# Side-chain changes in a nanobody against Frankia 2'-5' RNA ligase

A loop glutamate stood out on the target, the 2'-5' RNA ligase from Frankia: it drew hydrogen bonds from four residues in the starting nanobody's second binding loop, CDR2. All structures and outcomes here were computed, and none was confirmed by experiment.

Target sequence: MKDSVRSIGVAIGIPEPFRTELRDWRRRLGDPNAALIVPHVTLLGPTEVASSELPLIEEHLAEVAAGHEAFVIHLRGSGTFRPLSPVVFVTLAMGTSCCELLEKAVRSGPLDRPTRFSYHPHVTVAHELDEAALDRAFDLLAEYRAQFEVTGFELYERGDDCAWRQLRHFPFAGGGGRTRWQDDELR

Starting nanobody: QVQLVESGGGLVQAGGSLRLSCAASGSTISDYYVGWYRQAPGKERELVAAISSGGSYTYYADSVKGRFTISRDNAKNTVYLQMNSLKPEDTAVYYCAAIRPDWNSEYWGQGTQVTVSS

Backbone model:
């Protein structure tokens, strides 16, 4: 058990109120994964690692986060990977270049893995639906808009129940939370 | 990380049937959208049939609707293509692929030859 294989992922979480909005869309559309993972922008998809590698991976991710600054994501409109993959997603109108740089940095060092696709940051909202339902999702999300600041990213682990749970948040340099002084002012 | 191995190809007379298997090893493909593609000499590779990870979405090219059936058995880490009423036009190398573009993940098998004689 000490060197068991674990399934991890790295993603930018979506803040409220957009997290609830996108999760509710995913549920309403009938996506069976709606309860298994929160809305997110993927930086590293499911990757198997040995338990003994996790401390080095966490150190790597902390270093990556420390080398980046907060940036803005603007979500606008819908896209699809069909027929290659039955996925409908919300697209990024702003923040794509920053996500690309971040994804490249995350996928270095202990997480360097071969890929065959160019990275396209997005937020999945419909999966495991038939063609008509995916068409509806595409049309319904065509006018979706959201704008938010990204202040870090998260490491996730897939449990035996197939649900993804956050292991750790990695704040960017200057993207951290409020200081104790700032909290006192915001009563 | 995932290896895909196709089997079940061969020579068959027109009107006959074949069942292709795509067995995965190394890691599970239960999260992946799996497709069967085919490529005939001098033609582009085309998607023939596909099935979502839970089986709720299936796709069939118009040329094979009603004749081919895709299925999956996630417990066996395997996807199948039942090909009935085969025609000489179905002659091609058939490839399986496990794809999640939203995760930047794509794995392909080596292909299996299907030859349908008239």
């Amino acid at each position: 058990m000490k060197d068991s294989v674990r399934s991890i992922g790295v993603a930018i979480g979506i803040p409220e109120p957009f997290r609830t909005e996108l999760r509710d869309w995913r549920r309403r559309l009938g996506d069976p994964n709606a309860a298994l993972i929160v809305p997110h922008v993927t930086l590293l998809g499911p990757t198997e690692v040995a338990s003994s590698e996790l401390p080095l991976i966490e150190e790597h991710l902390a270093e990556v986060a420390a080398g980046h600054e907060a940036f803005v994501i603007h979500l606008r409109g819908s896209g699809t990977f069909r027929p290659l993959s039955p996925v409908v997603f919300v697209t990024l109108a702003m923040g794509t270049s920053c996500c690309e740089l971040l994804e490249k940095a995350v996928r270095s060092g202990p997480l360097d893995r071969p890929t065959r696709f160019s990275y396209h940051p997005h937020v999945t909202v419909a999966h495991e639906l038939d063609e008509a339902a995916l068409d509806r999702a595409f049309d319904l999300l065509a006018e979706y808009r959201a704008q938010f600041e990204v202040t870090g990213f998260e490491l996730y682990e897939r449990g035996d129940d197939c649900a993804w749970r956050q292991l750790r948040h990695f704040p960017f340099a200057g993207g951290g939370g409020r200081t104790r002084w700032q909290d006192d002012e915001l009563r | 990380q995932v290896q895909l191995v196709e089997s079940g190809g061969g020579l068959v007379q027109a009107g006959g049937s074949l069942r292709l298997s795509c067995a995965a090893s190394g890691s599970t493909i239960s999260d992946y959208y799996v497709g069967w593609y085919r490529q005939a000499p001098g033609k582009e590779r085309e998607l023939v049939a596909a099935i979502s990870s839970g089986g709720s979405y299936t796709y069939y090219a118009d040329s094979v609707k009603g004749r081919f059936t895709i299925s999956r058995d996630n417990a066996k880490n395997t996807v199948y293509l039942q090909m009935n009423s085969l025609k000489p036009e179905d002659t091609a190398v058939y490839y399986c692929a496990a794809i999640r573009p939203d995760w930047n993940s794509e794995y392909w098998g080596q292909g299996t030859q299907v030859t349908v004689s008239s």

That glutamate was Glu128, with residues numbered sequentially along each chain rather than by an antibody scheme.

## Variant 1: I99F/S105A

In CDR3, Ile99 lay against the target's Leu84 and Phe117, and Ser105 grazed Phe117. The variant was predicted to bind better and became the running best. Phe99 kept only the Leu84 contact and Ala105 stayed marginal, so their contacts did not explain the gain.

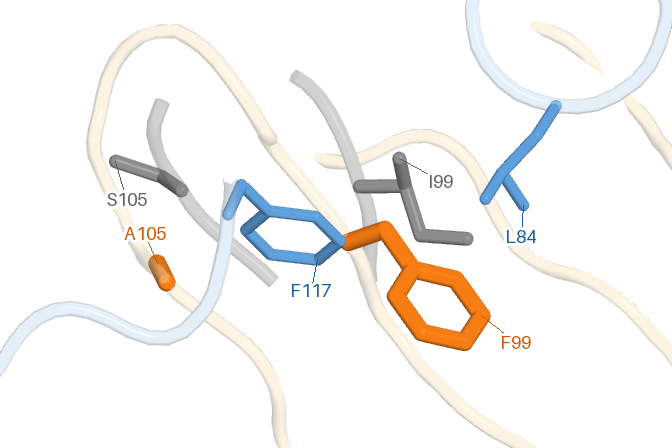
I99F/S105A beside target Leu84 and Phe117, with old side chains gray, new ones orange and target residues blue. In every panel, a dashed line is a polar contact in that particular model; the discussion ignores those that don't recur across predictions.

## Variant 2: S56T/N104D/E106Y

Ser56 hydrogen-bonded to target Glu128, Asn104 bonded to the backbone of target Arg116 and Phe117, and Glu106 formed a salt bridge with Arg116. By the model, this variant was far less likely to bind. It had no reliable pose, though losing the salt bridge may have contributed.

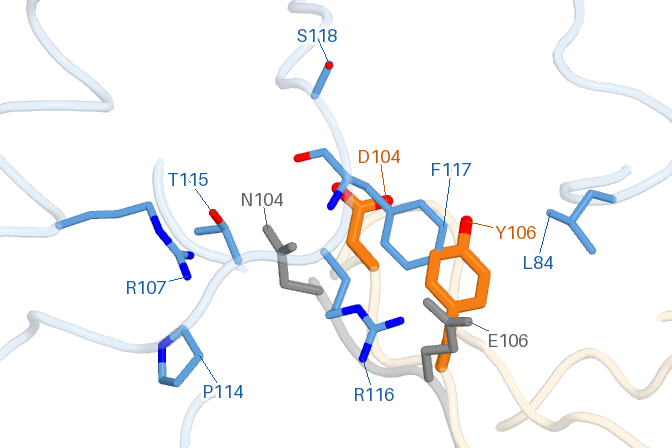
N104D/E106Y, overlaid on the earlier pose, near target Thr115, Arg116 and Phe117.

## Variant 3: R100W

Arg100 in CDR3 had no lasting contact with the target. With tryptophan there, the nanobody was predicted to bind better, and the change was kept. Trp100 rested on target Pro46 and Arg158, and the pose shifted, bringing binder Pro101 to target His127 and binder Asp102 to target Thr124. A broad, neutral ring probably suited a surface of proline and arginine better than another positive charge.

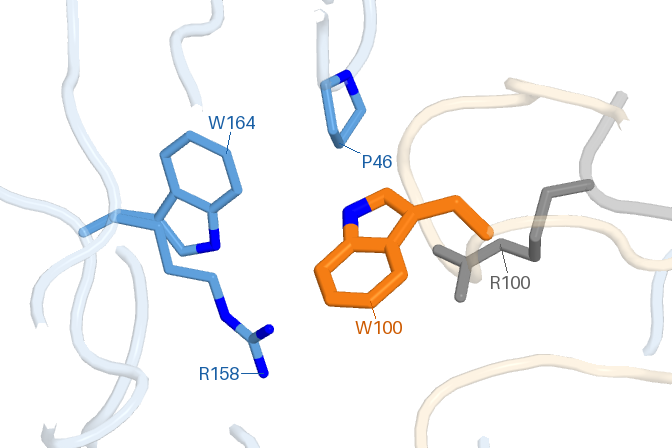
R100W beside target Pro46, Arg158 and Trp164.

## Variant 4: Y33D/V34M/Y57N

Tyr33 bonded to the backbone of target Pro83 and covered Leu84 through Pro86, while Val34 made no steady contact. Tyr57 touched target Arg82, Pro86, Glu131 and Leu134. The model rated this variant far more likely to bind, making it the running best.

The pose shifted again. Asp33 hydrogen-bonded to target Ser85 and His127, despite the like charge of Glu128 nearby. Met34 brushed target Leu84, and Asn57 touched target Pro86 and bonded to the Leu129 backbone. Replacing two bulky rings with short polar groups may have let the nanobody settle closer, though no single change could be credited.

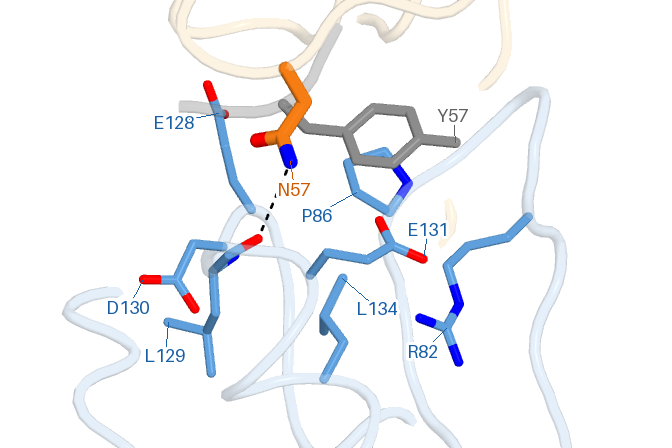
Y57N among target Pro86, Leu129 and Glu131.

## Variant 5: S52R/F99V/Y107L

Ser52 touched target Pro86 and bonded to Glu128, Phe99 now lay on target Phe81, Leu84 and Ser85, and Tyr107 skimmed target Pro46. Predicted binding was far worse. The model could not place the variant with confidence; a long arginine may have crowded the serine's niche, and valine offered less surface than phenylalanine.

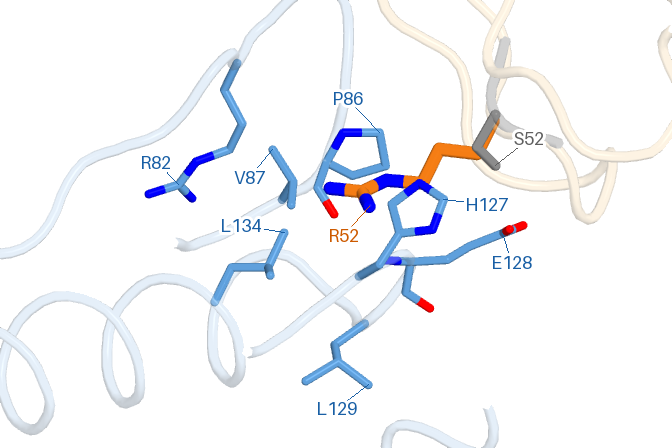
S52R, overlaid on the earlier pose, near target Pro86 and Glu128.

## Variant 6: D33L/N57K/D102E

Asp33 bonded to target Ser85 and His127, Asn57 bonded to the target's Leu129 backbone, and Asp102 made a salt bridge with target Arg26. The combination was predicted to bind far worse. All those bonds disappeared: Leu33 touched target Leu129, Lys57 barely reached it, and Glu102 lost the bridge despite keeping its charge. Side-chain length probably mattered alongside polarity.

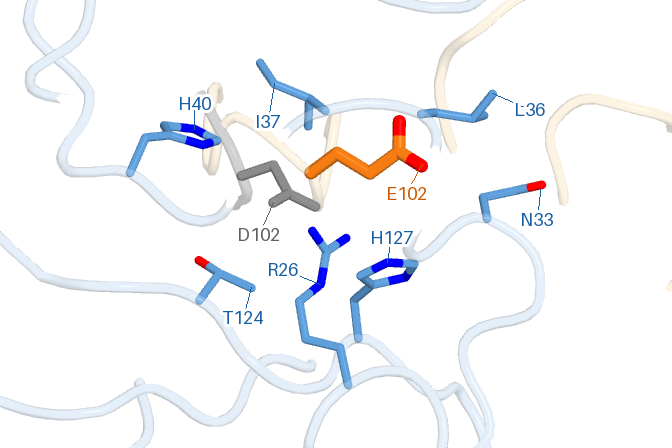
D102E near target Arg26, Ile37 and His40.

## Variant 7: N57D/P101E

Asn57 contacted target Pro86 and Leu129. Pro101 sat against target Val87 and His127, its backbone bonding to His122 and Thr124. Binding became far less likely, by the model. No dependable pose emerged, but aspartate lacks asparagine's side-chain hydrogen-bond donor, and Glu101 may have put a charge in a confined space.

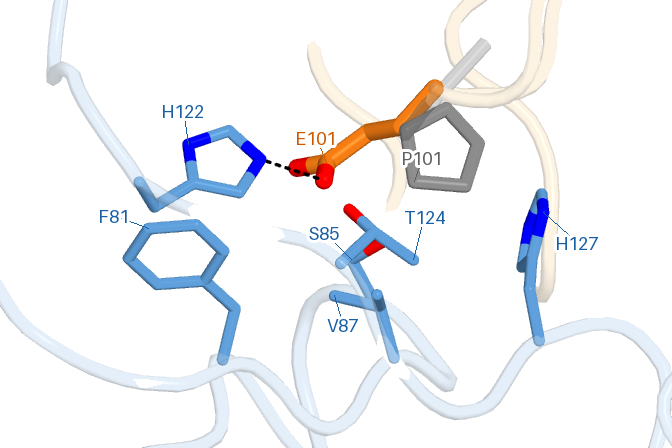
P101E near target Val87, His122, Thr124 and His127.

## Variant 8: G35S/F99W

Gly35 grazed target Leu84, which Phe99 covered along with Phe81 and Ser85. This pair was predicted to bind far worse. Ser35 added no contact, and Trp99 lost the one with target Leu84. The larger ring may have fitted poorly, although the serine's effect was not separated.

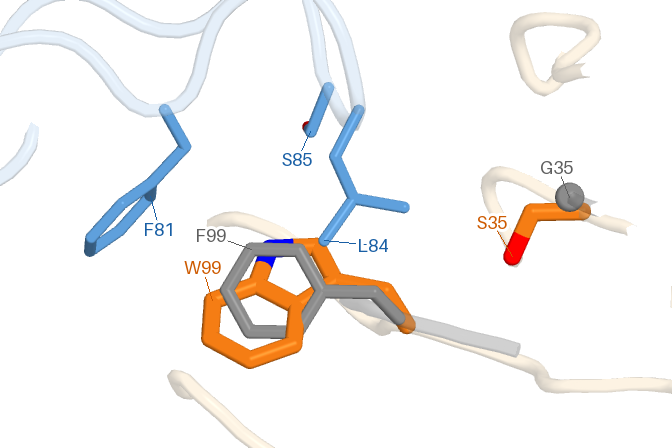
G35S/F99W beside target Phe81, Leu84 and Ser85.

## Variant 9: N57M/N104Q

Asn57 bonded to the target's Leu129 backbone, and Asn104 rested on target Thr42 and His122. The model judged the variant less likely to bind. Met57 touched more of the target loop but lost the hydrogen bond, while Gln104 left Thr42 and bonded to the backbone of target Ser118 and His120. The new contacts apparently did not repay those lost.

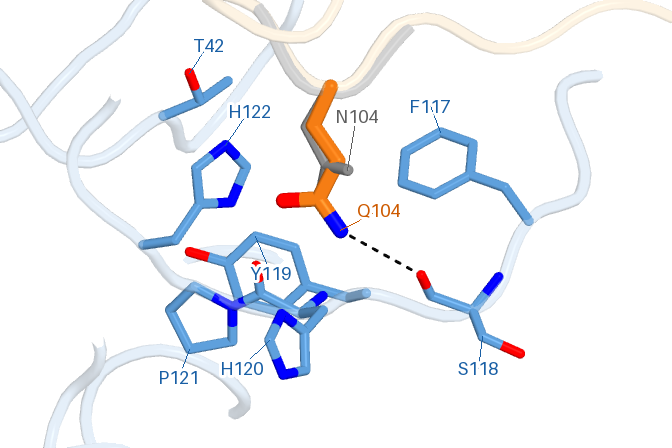
N104Q near target Thr42, Ser118, His120 and His122.

## Variant 10: F99I

Phe99 spanned target Phe81, Leu84 and Ser85. With the original isoleucine restored, the design was predicted to bind far worse. Ile99 reached only Leu84. This lone change suggested that the phenyl ring fitted the patch in a way a shorter, branched side chain could not.

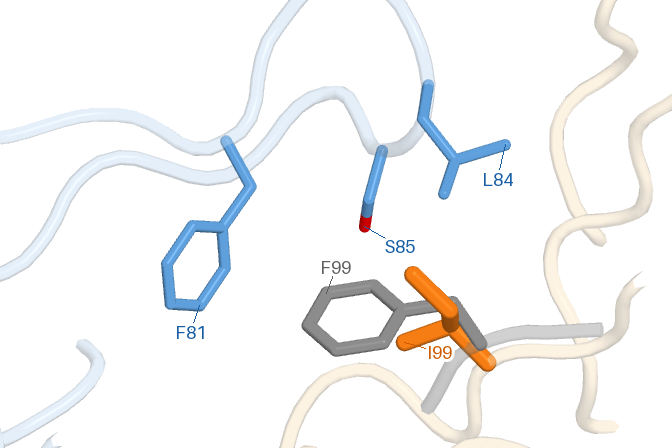
F99I beside target Phe81, Leu84 and Ser85.

## Variant 11: G26N/S52F/W103Q

Gly26 lightly touched target Glu48, and Ser52 bonded to target Glu128. Trp103 filled a target pocket lined by Gly9, Ala11, Ile37, Thr42, Gly45, Pro46, Tyr156 and Trp164. The result was far less likely to bind, by the model. Its placement was uncertain, leaving an emptied pocket and a crowded CDR2 as possible causes.

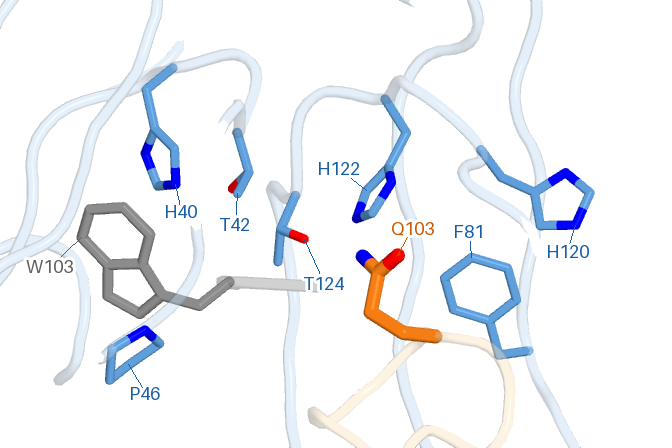
W103Q, overlaid on the earlier pose, near target His40, Thr42 and Pro46.

## Variant 12: W103S

Here the pocket-filling Trp103 was changed alone. The prediction was for far worse binding. Ser103 touched only target Thr42, and neighboring CDR3 backbone bonds to target His40 and Thr124 were lost. The indole probably both filled the pocket and held the loop in position.

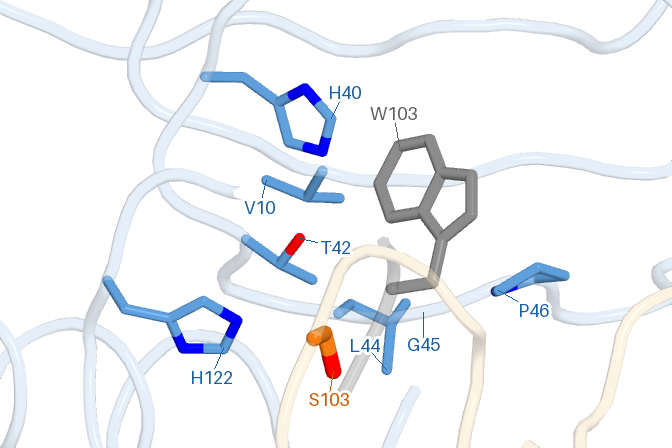
W103S near target Thr42, Gly45 and Pro46.

## Variant 13: G54D/Y59H/F99V

The Gly54 backbone bonded to target Glu128, Tyr59 leaned on target Pro83, and Phe99 covered the target's Phe81 patch. The model found this variant far less likely to bind. Asp54 lost the bond and put a negative charge beside Glu128, His59 kept its contact, and Val99 fell short of Phe81. Repulsion and reduced packing could both have contributed.

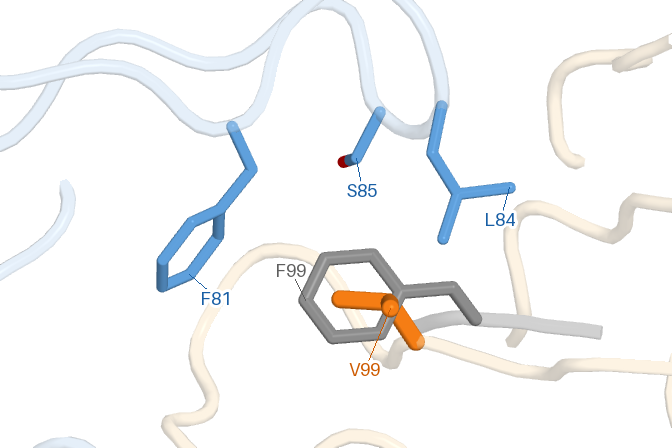
F99V beside target Phe81, Leu84 and Ser85.

## Variant 14: S52H/D102A

Ser52 bonded to target Glu128, while Asp102 paired with target Arg26 and touched Ile37 and Thr124. Together, the changes made predicted binding far worse. His52 bonded instead to the backbone of target Pro83 and Leu84, and Ala102 kept only a backbone bond to target His40. Giving up both charged partners was the likely cost.

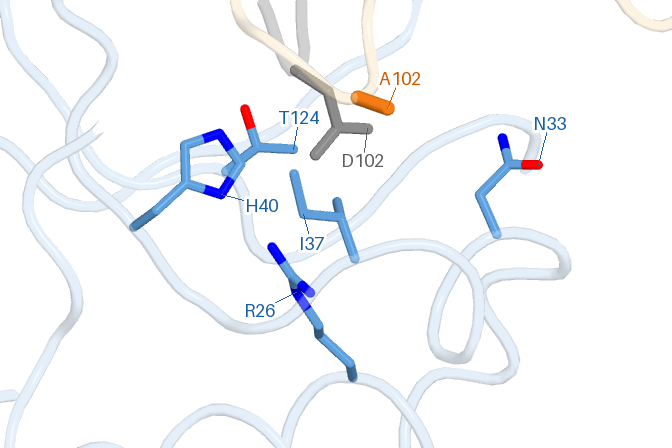
D102A near target Arg26, Ile37, His40 and Thr124.

## Variant 15: G55A/P101G

Gly55 bonded through its backbone to target Glu128, as Pro101 did to target His122 and Thr124 while touching Val87 and His127. The variant was predicted to bind about as well, and the running best stayed in place. Gly101 lost the ring's packing, but all these backbone bonds survived, suggesting that they mattered more than the side chains.

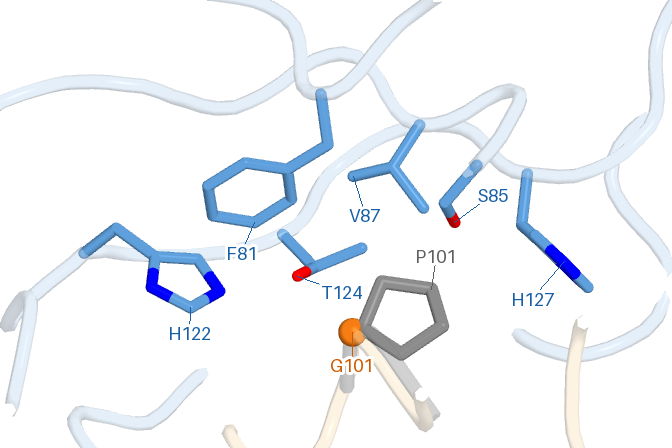
P101G near target Val87, His122, Thr124 and His127.

## Variant 16: W103Y

Trp103 reached target Ile37, Tyr156 and Trp164 within its pocket. Tyrosine left the nanobody far less likely to bind, by the model. Tyr103 lay instead against target Phe117 and Tyr119, bonding to the Leu43 backbone, and binder Pro101 lost both backbone bonds. An aromatic ring alone seemed insufficient without the indole's size and shape.

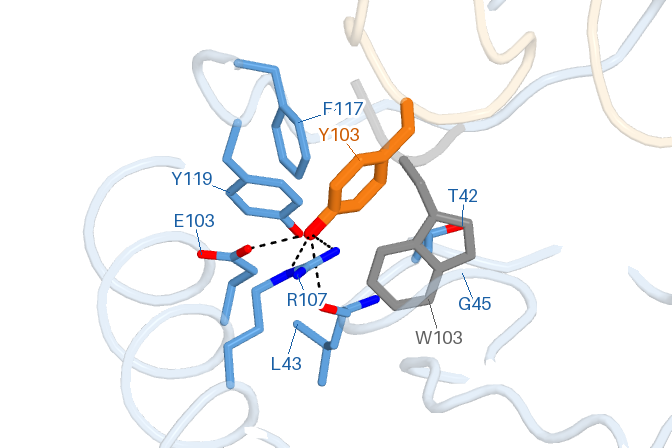
W103Y, with the old binder overlaid on the new pose, near target Leu43, Phe117 and Tyr119.

## The final design and what the predictions favored

The overall best was variant 4, carrying Y33D/V34M/Y57N/I99F/R100W/S105A. It had a confidently modelled interface and was predicted to bind far better than the starting nanobody.

Final sequence: QVQLVESGGGLVQAGGSLRLSCAASGSTISDYDMGWYRQAPGKERELVAAISSGGSNTYYADSVKGRFTISRDNAKNTVYLQMNSLKPEDTAVYYCAAFWPDWNAEYWGQGTQVTVSS

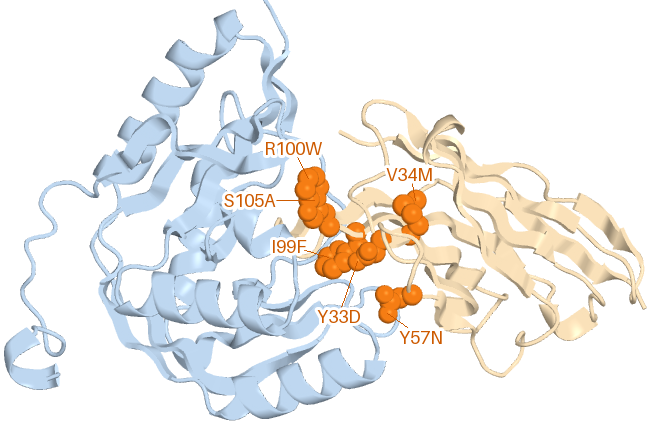
The whole final complex, with the target pale blue, the binder pale orange and side chains that differ from the start as orange spheres.

The predictions most clearly favored three aromatic residues in CDR3, each supported by a single change: Phe99 on target Phe81 and Leu84, Trp100 on target Pro46, and Trp103 in the pocket by target Tyr156 and Trp164.

Evidence for the polar positions came only from combined changes. It favored short side chains: Asp102 facing target Arg26, Asp33 facing target Ser85 and His127, Asn57 at the target's Leu129 backbone, and small, neutral CDR2 residues around target Glu128. Binder positions 55 and 101 tolerated small substitutes that preserved their backbone bonds.

The predictions argued against bulk at binder position 52, added negative charge at 54 or 101, and every tested substitute for Phe99 or Trp103, even another aromatic ring.